# Side-chain replacements in a minibinder against pyruvate kinase

The target is pyruvate kinase from Exiguobacterium.

Target sequence: MKMTVTEFDGDQAICETENRETVQVPRSRLPHAATIGDWLEWRGRSIRILREETQNRRQEIDDLMNELFED

Starting binder sequence: SEDDISLDLAAELVEEAIPLFKKVLRILGPGQSFYVVLRAFLDWFLKSKMRKGEIPPMSPAKMEKMQKEMMKRMKAREPEILQ

In silico complex, binder last:
Amino acid sequence: MKMTVTEFDGDQAICETENRETVQVPRSRLPHAATIGDWLEWRGRSIRILREETQNRRQEIDDLMNELFED
Amino acid sequence: SEDDISLDLAAELVEEAIPLFKKVLRILGPGQSFYVVLRAFLDWFLKSKMRKGEIPPMSPAKMEKMQKEMMKRMKAREPEILQ
Repeated sequence: MKMTVTEFDGDQAICETENRETVQVPRSRLPHAATIGDWLEWRGRSIRILREETQNRRQEIDDLMNELFED
Repeated sequence: SEDDISLDLAAELVEEAIPLFKKVLRILGPGQSFYVVLRAFLDWFLKSKMRKGEIPPMSPAKMEKMQKEMMKRMKAREPEILQ
């Protein structure tokens, strides 16, 4: 299951799935480095940051914005 | 404190950012995570403003606080942005 972190609320992380469903996950279940906007994969009992996918999406968005808005 | 951000500036930047972010979302199309795109956009937006001299340079800690505040405000306006 793929999801993104939308908010931290105390010891809970509030995540949104690809289907736009909200999931609450204890922060202790997340990788220590997880931040808002990171793309995560929940497989069985493990949750990991999809670093390449997050970085590739970021680069794609940066390229688009540079093309649209930079002089 | 040195790390405090101006909330008036955050509000100004949010108002400026919203129409640009709506355009980015429209071009990227449906199926993109609002929050993933928003985080990437705000990082680009603030860096662009600093590079152009439109806002003062910010330390990494101050920039993170500004991004967090702007994300909070824009998330609260998600229905408006997605219209």

All structures and binding changes described here are computational predictions, not measurements.

(1) The first variant carries F41R in helix 2 of the binder. The starting design has no reliable placement on the target, so F41 has no assignable partners. The variant ranks worse, and the starting design remains the parent sequence. Its placement is also uncertain, leaving the loss unexplained.

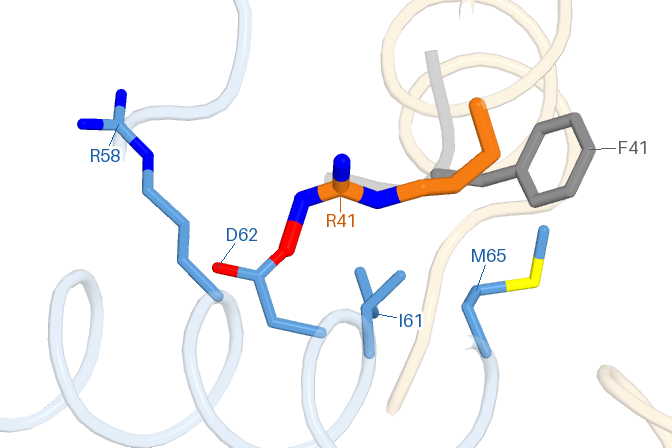
Binder replacement F41R, with the old side chain in gray, the new one in orange, and target R58, I61, D62 and M65 in blue. In every panel, a dashed line is a polar contact in that particular model; only those that persist from model to model count as bonds in the text.

(2) L82I alters a helix 3 leucine whose contacts are likewise undefined. Predicted affinity is essentially unchanged, and leucine stays. Moving the side-chain branch does not settle how the binder docks.

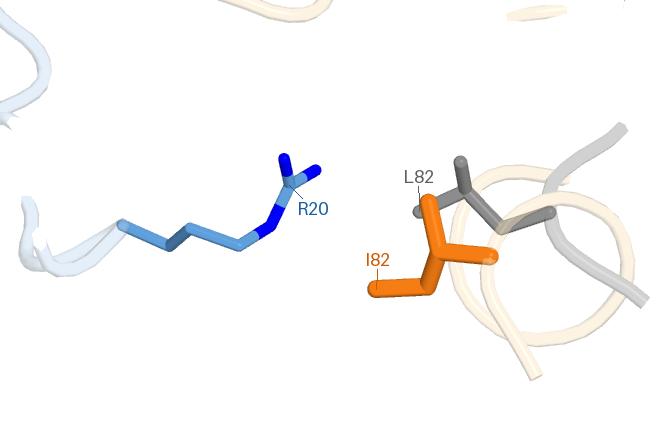
Binder replacement L82I, shown with target R20.

(3) Q32F replaces a loop glutamine, again without defined partners. The replacement is predicted to strengthen binding and enters the parent sequence. The binder now takes a defined position, with F32 against target R57, E60 and I61. The ring probably anchors the loop by covering the isoleucine and the aliphatic stems of the two charged residues.

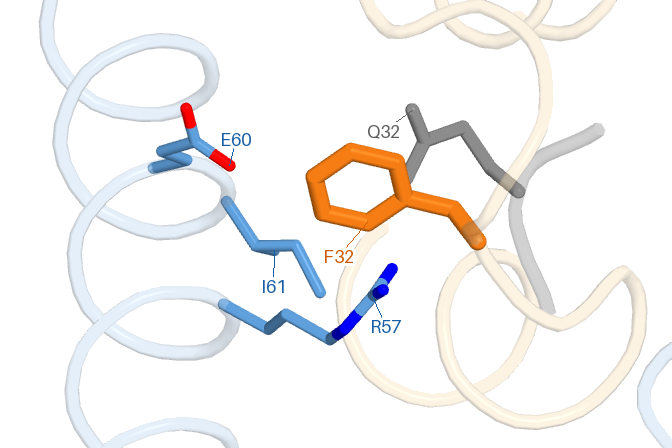
Binder replacement Q32F, shown with target R57, E60 and I61.

(4) In helix 2, V36I enlarges a valine that rests on target G37. This is expected to hurt, and valine is retained. The variant no longer docks reliably, suggesting that extra nonpolar bulk fits poorly so near the target backbone.

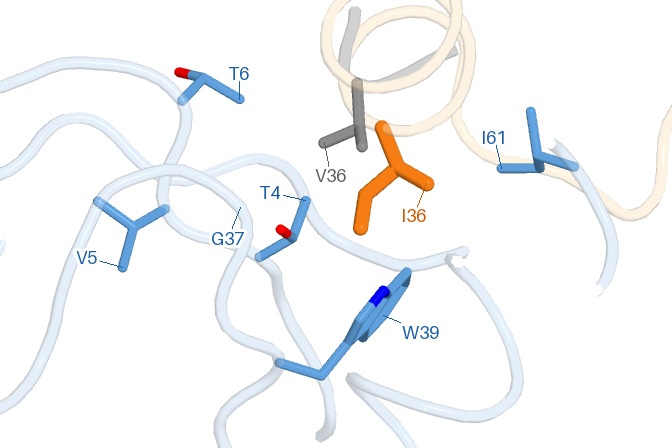
Binder replacement V36I, with target residues including T4, V5, T6 and G37.

(5) V37I lengthens the neighboring valine, which contacts target I61. Predicted affinity is lower, so the parent sequence stands. The binding mode again becomes uncertain, possibly because the fit against I61 leaves little spare room.

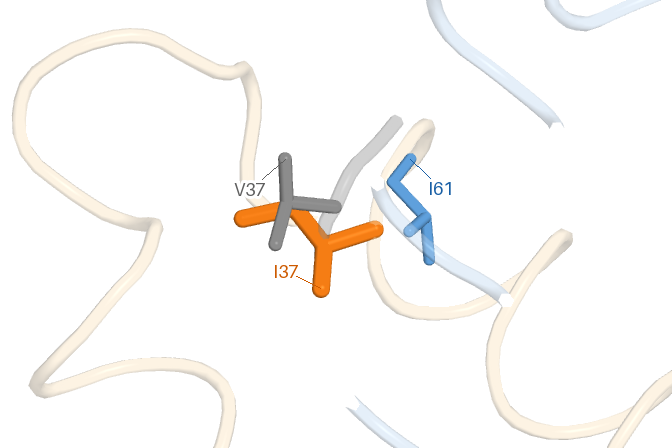
Binder replacement V37I, shown with target I61.

(6) This variant combines D8E in helix 1 with W44R in helix 2. D8 has no persistent partner, while W44 lies against target M65, N66 and F69. The pair is computed to be favorable, and both are carried forward. R44 keeps those contacts and adds a hydrogen bond to target N66 and a salt bridge to D71. Elsewhere, the backbones of binder F32 and F34 gain hydrogen bonds to target R20 and E16, respectively. E8 still lacks a lasting contact, making R44 the likelier contributor, although neither replacement is tested alone.

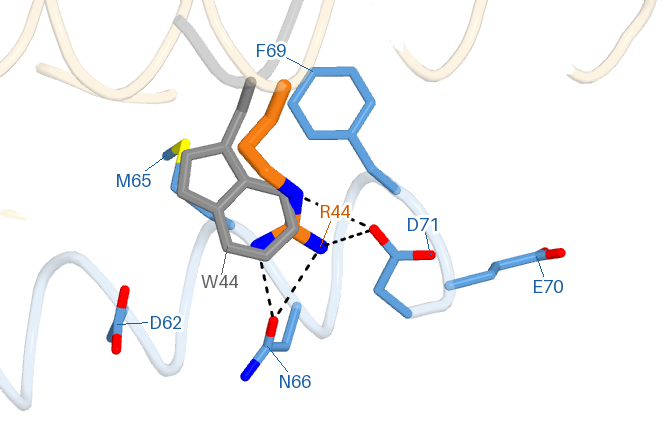
Binder replacement W44R, with target residues including M65, N66, F69 and D71.

(7) R44L exchanges that arginine, with its contacts to target M65, N66, F69 and D71, for leucine. The variant ranks far worse and is dropped. Leucine still touches M65 and F69 but loses N66 and D71, implying that this position benefits from reach and polar bonding as well as nonpolar contact.

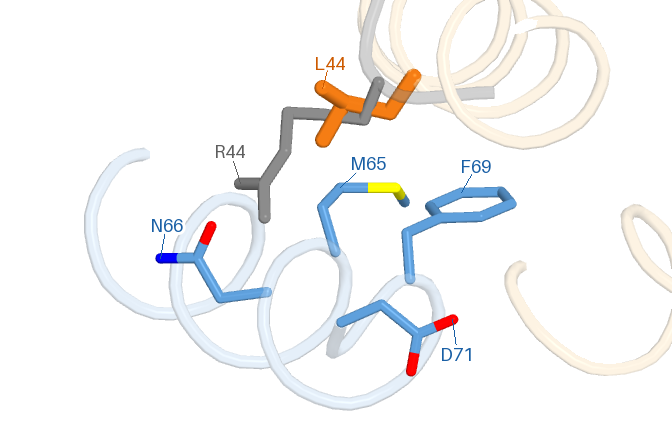
Binder replacement R44L, shown with target M65, N66, F69 and D71.

(8) V36N puts an amide in place of the valine beside target G37. Predicted affinity is higher, and N36 joins the parent sequence. It hydrogen-bonds to target T4 and the backbone of V5, and leans on T6. This strand surface appears to reward a compact polar group, which offers bonds that neither a valine nor an isoleucine side chain can make.

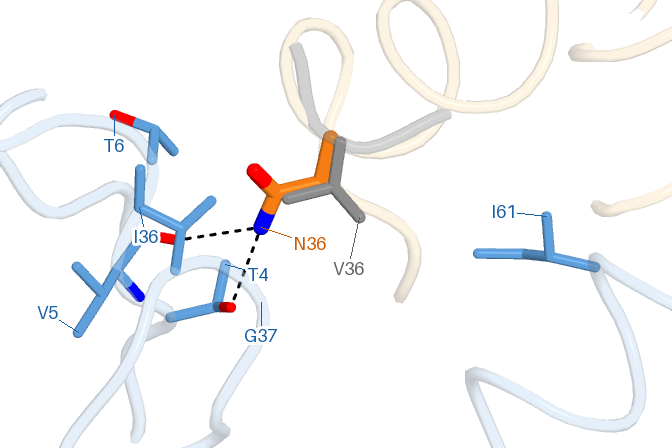
Binder replacement V36N, with target residues including T4, V5, T6 and G37.

(9) Y35T shrinks a helix 2 tyrosine that touches target T6. The replacement is expected to help and is kept. Threonine preserves the T6 contact and adds a hydrogen bond to target E16, probably because its shorter side chain holds a hydroxyl at a suitable distance from the carboxylate.

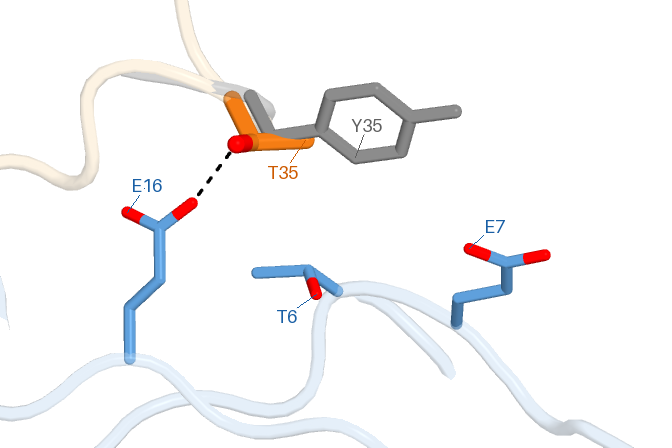
Binder replacement Y35T, shown with target T6, E7 and E16.

(10) F41Q replaces the helix 2 phenylalanine, now seated against target M65 and F69. It is predicted to weaken binding substantially, and F41 stays. Glutamine touches target I61 and M65 and hydrogen-bonds to D62, but loses F69. Binder L20 and K23 also gain contact with target L68, and binder L28 with target I61. These additions apparently cannot make up for removing an aromatic ring from the hydrophobic patch.

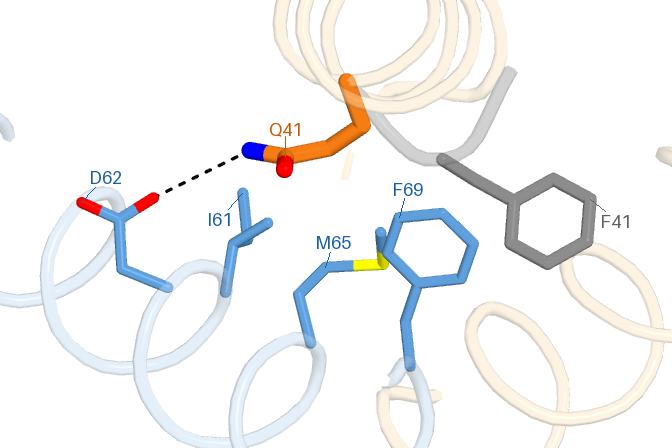
Binder replacement F41Q, shown with target I61, D62, M65 and F69.

(11) In helix 1, V24W replaces a valine that meets target L64 and M65. The result is computed to be strongly unfavorable and is discarded. Tryptophan keeps both partners and also reaches target L68, but its bulk may disturb the close fit between the helices.

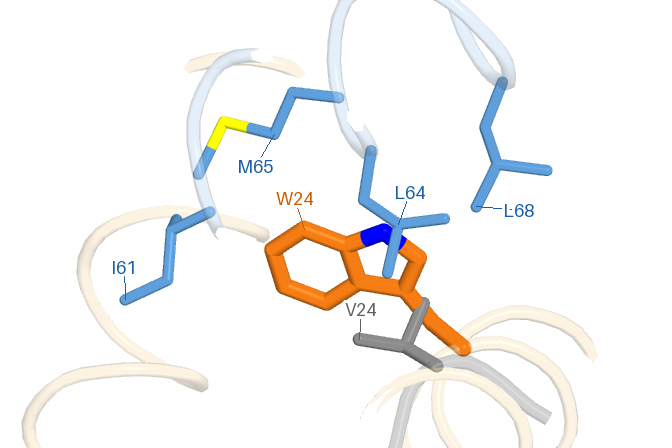
Binder replacement V24W, shown with target I61, L64, M65 and L68.

(12) F34L alters a helix 2 residue whose backbone hydrogen-bonds to target E16. The variant ranks about level with the parent sequence and is not adopted. L34 only grazes E16, and the contacts do not explain why losing the bond costs so little.

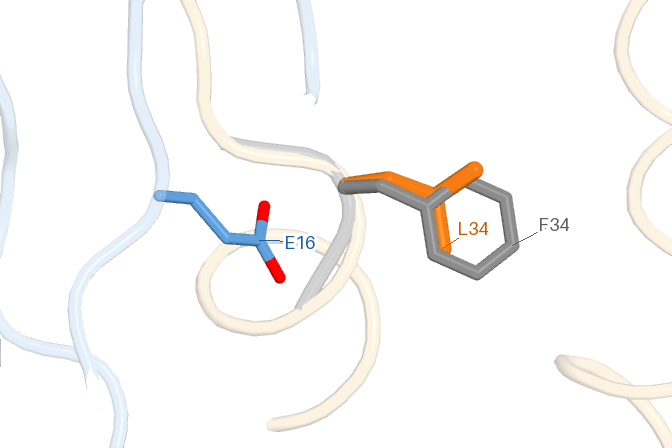
Binder replacement F34L, shown with target E16.

(13) R39M replaces a helix 2 arginine that hydrogen-bonds to the backbone of target T6. Predicted affinity is lower, and arginine remains. Methionine makes only glancing contact with target T6 and I36, so the loss of a hydrogen-bond donor is the likely cause.

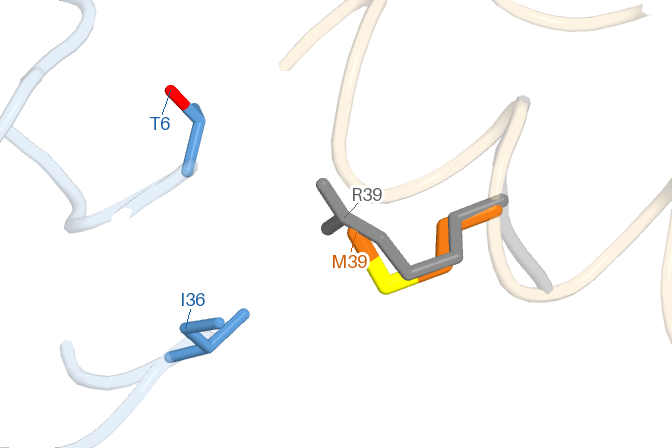
Binder replacement R39M, shown with target T6 and I36.

(14) Farther along helix 2, S48E changes a serine in contact with target F69. The replacement is computed to be roughly neutral and is not kept. Glutamate touches the same ring without gaining a partner for its charge.

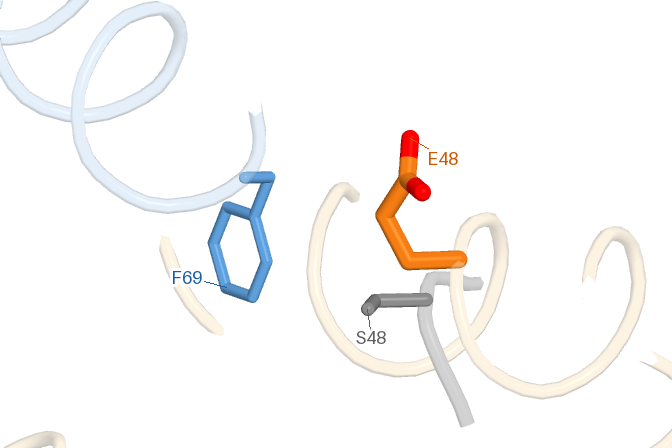
Binder replacement S48E, shown with target F69.

(15) G31W adds a large side chain to a loop glycine whose backbone hydrogen-bonds to target R57. Predicted binding hardly changes, and glycine stays. The bond persists with tryptophan, suggesting that this position contributes mainly through its backbone.

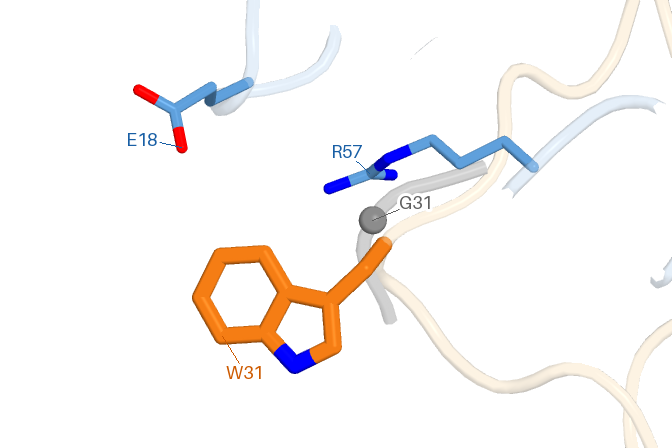
Binder replacement G31W, shown with target E18 and R57.

(16) S48K places lysine at the serine that touches target F69. This variant ranks better and becomes the parent sequence. F69 is still the only partner. Lysine's long aliphatic stem may cover the ring better than serine or glutamate does, but the contacts alone do not establish this.

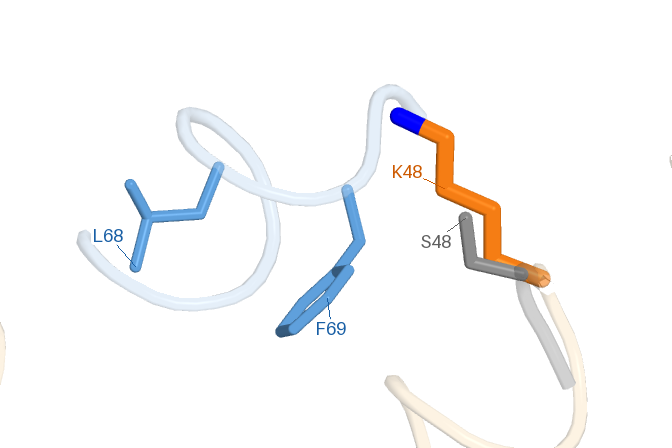
Binder replacement S48K, shown with target L68 and F69.

(17) K48H swaps that lysine, lying on target F69, for histidine. No appreciable change in binding is expected, and lysine is retained. Histidine maintains the contact, so a full positive charge seems unnecessary here.

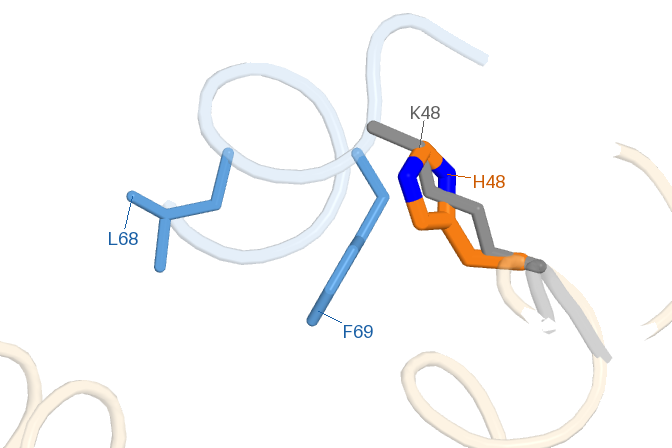
Binder replacement K48H, shown with target L68 and F69.

(18) L82K replaces the helix 3 leucine, which now rests against target R20. Predicted affinity is much lower, and the parent sequence is unchanged. Lysine still touches R20 but brings a positive charge close to the arginine's own, making repulsion the probable cause.

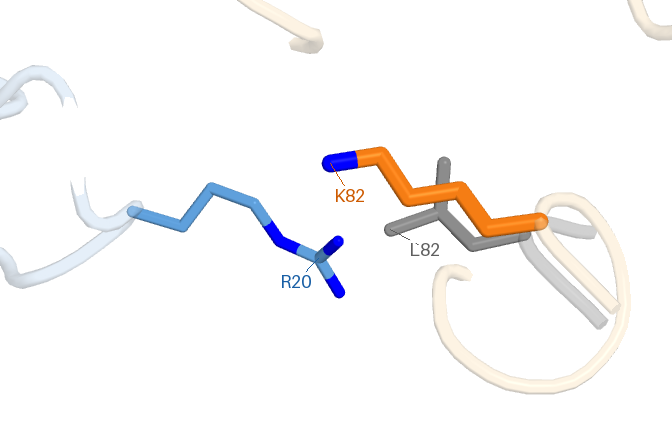
Binder replacement L82K, shown with target R20.

(19) K48Y substitutes tyrosine for the lysine against target F69. The two rank about equally, so lysine stays. Tyrosine also contacts F69, consistent with either a ring or a long aliphatic stem serving at this position.

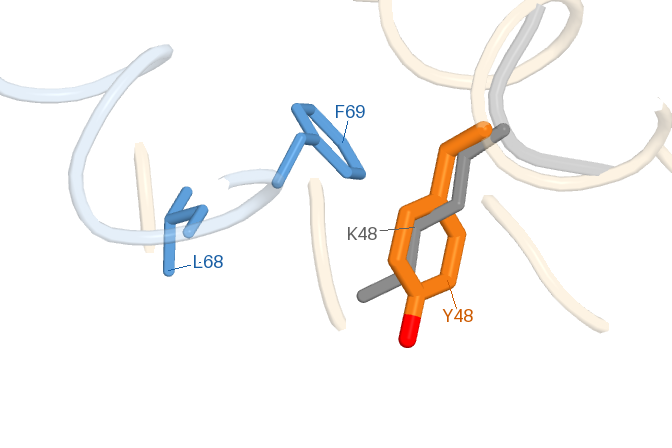
Binder replacement K48Y, shown with target L68 and F69.

The best design is variant 16, which carries D8E, Q32F, Y35T, V36N, W44R and S48K. It ranks far better than the starting design, and its interface is predicted with confidence.

Final binder sequence: SEDDISLELAAELVEEAIPLFKKVLRILGPGFSFTNVLRAFLDRFLKKKMRKGEIPPMSPAKMEKMQKEMMKRMKAREPEILQ

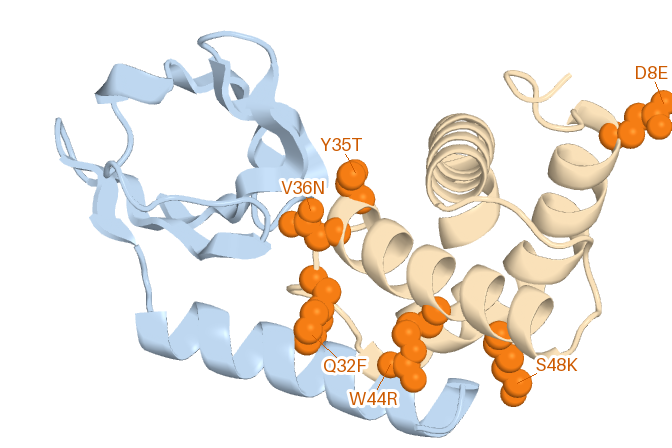
The final complex, with the target in pale blue, the binder in pale orange and side chains that differ from the start as orange spheres.

The predictions favor a binder that covers the target's helical face, from R57 to F69, with closely fitted, largely nonpolar side chains. On the binder, this means aromatic rings at 32 and 41 and small valines at 24 and 37, accompanied by L20, I27, L28 and F45, which are not varied. Arginine is preferred at binder position 44, where it combines packing with a hydrogen bond to target N66; its salt bridge to D71 does not appear in the final model. At binder position 48, lysine, histidine and tyrosine serve about equally against target F69.

On the target's strands, the predictions favor hydrogen bonding. Short polar side chains suit binder positions 35 and 36, with threonine engaging target E16 and asparagine engaging target T4 and the V5 backbone, while binder R39 reaches the backbone of target T6. The changes to avoid, according to the predictions, are added bulk at binder positions 24, 36 and 37, polar residues at 41, nonpolar substitutes for the arginines at 39 and 44, and a positive charge at 82 beside target R20.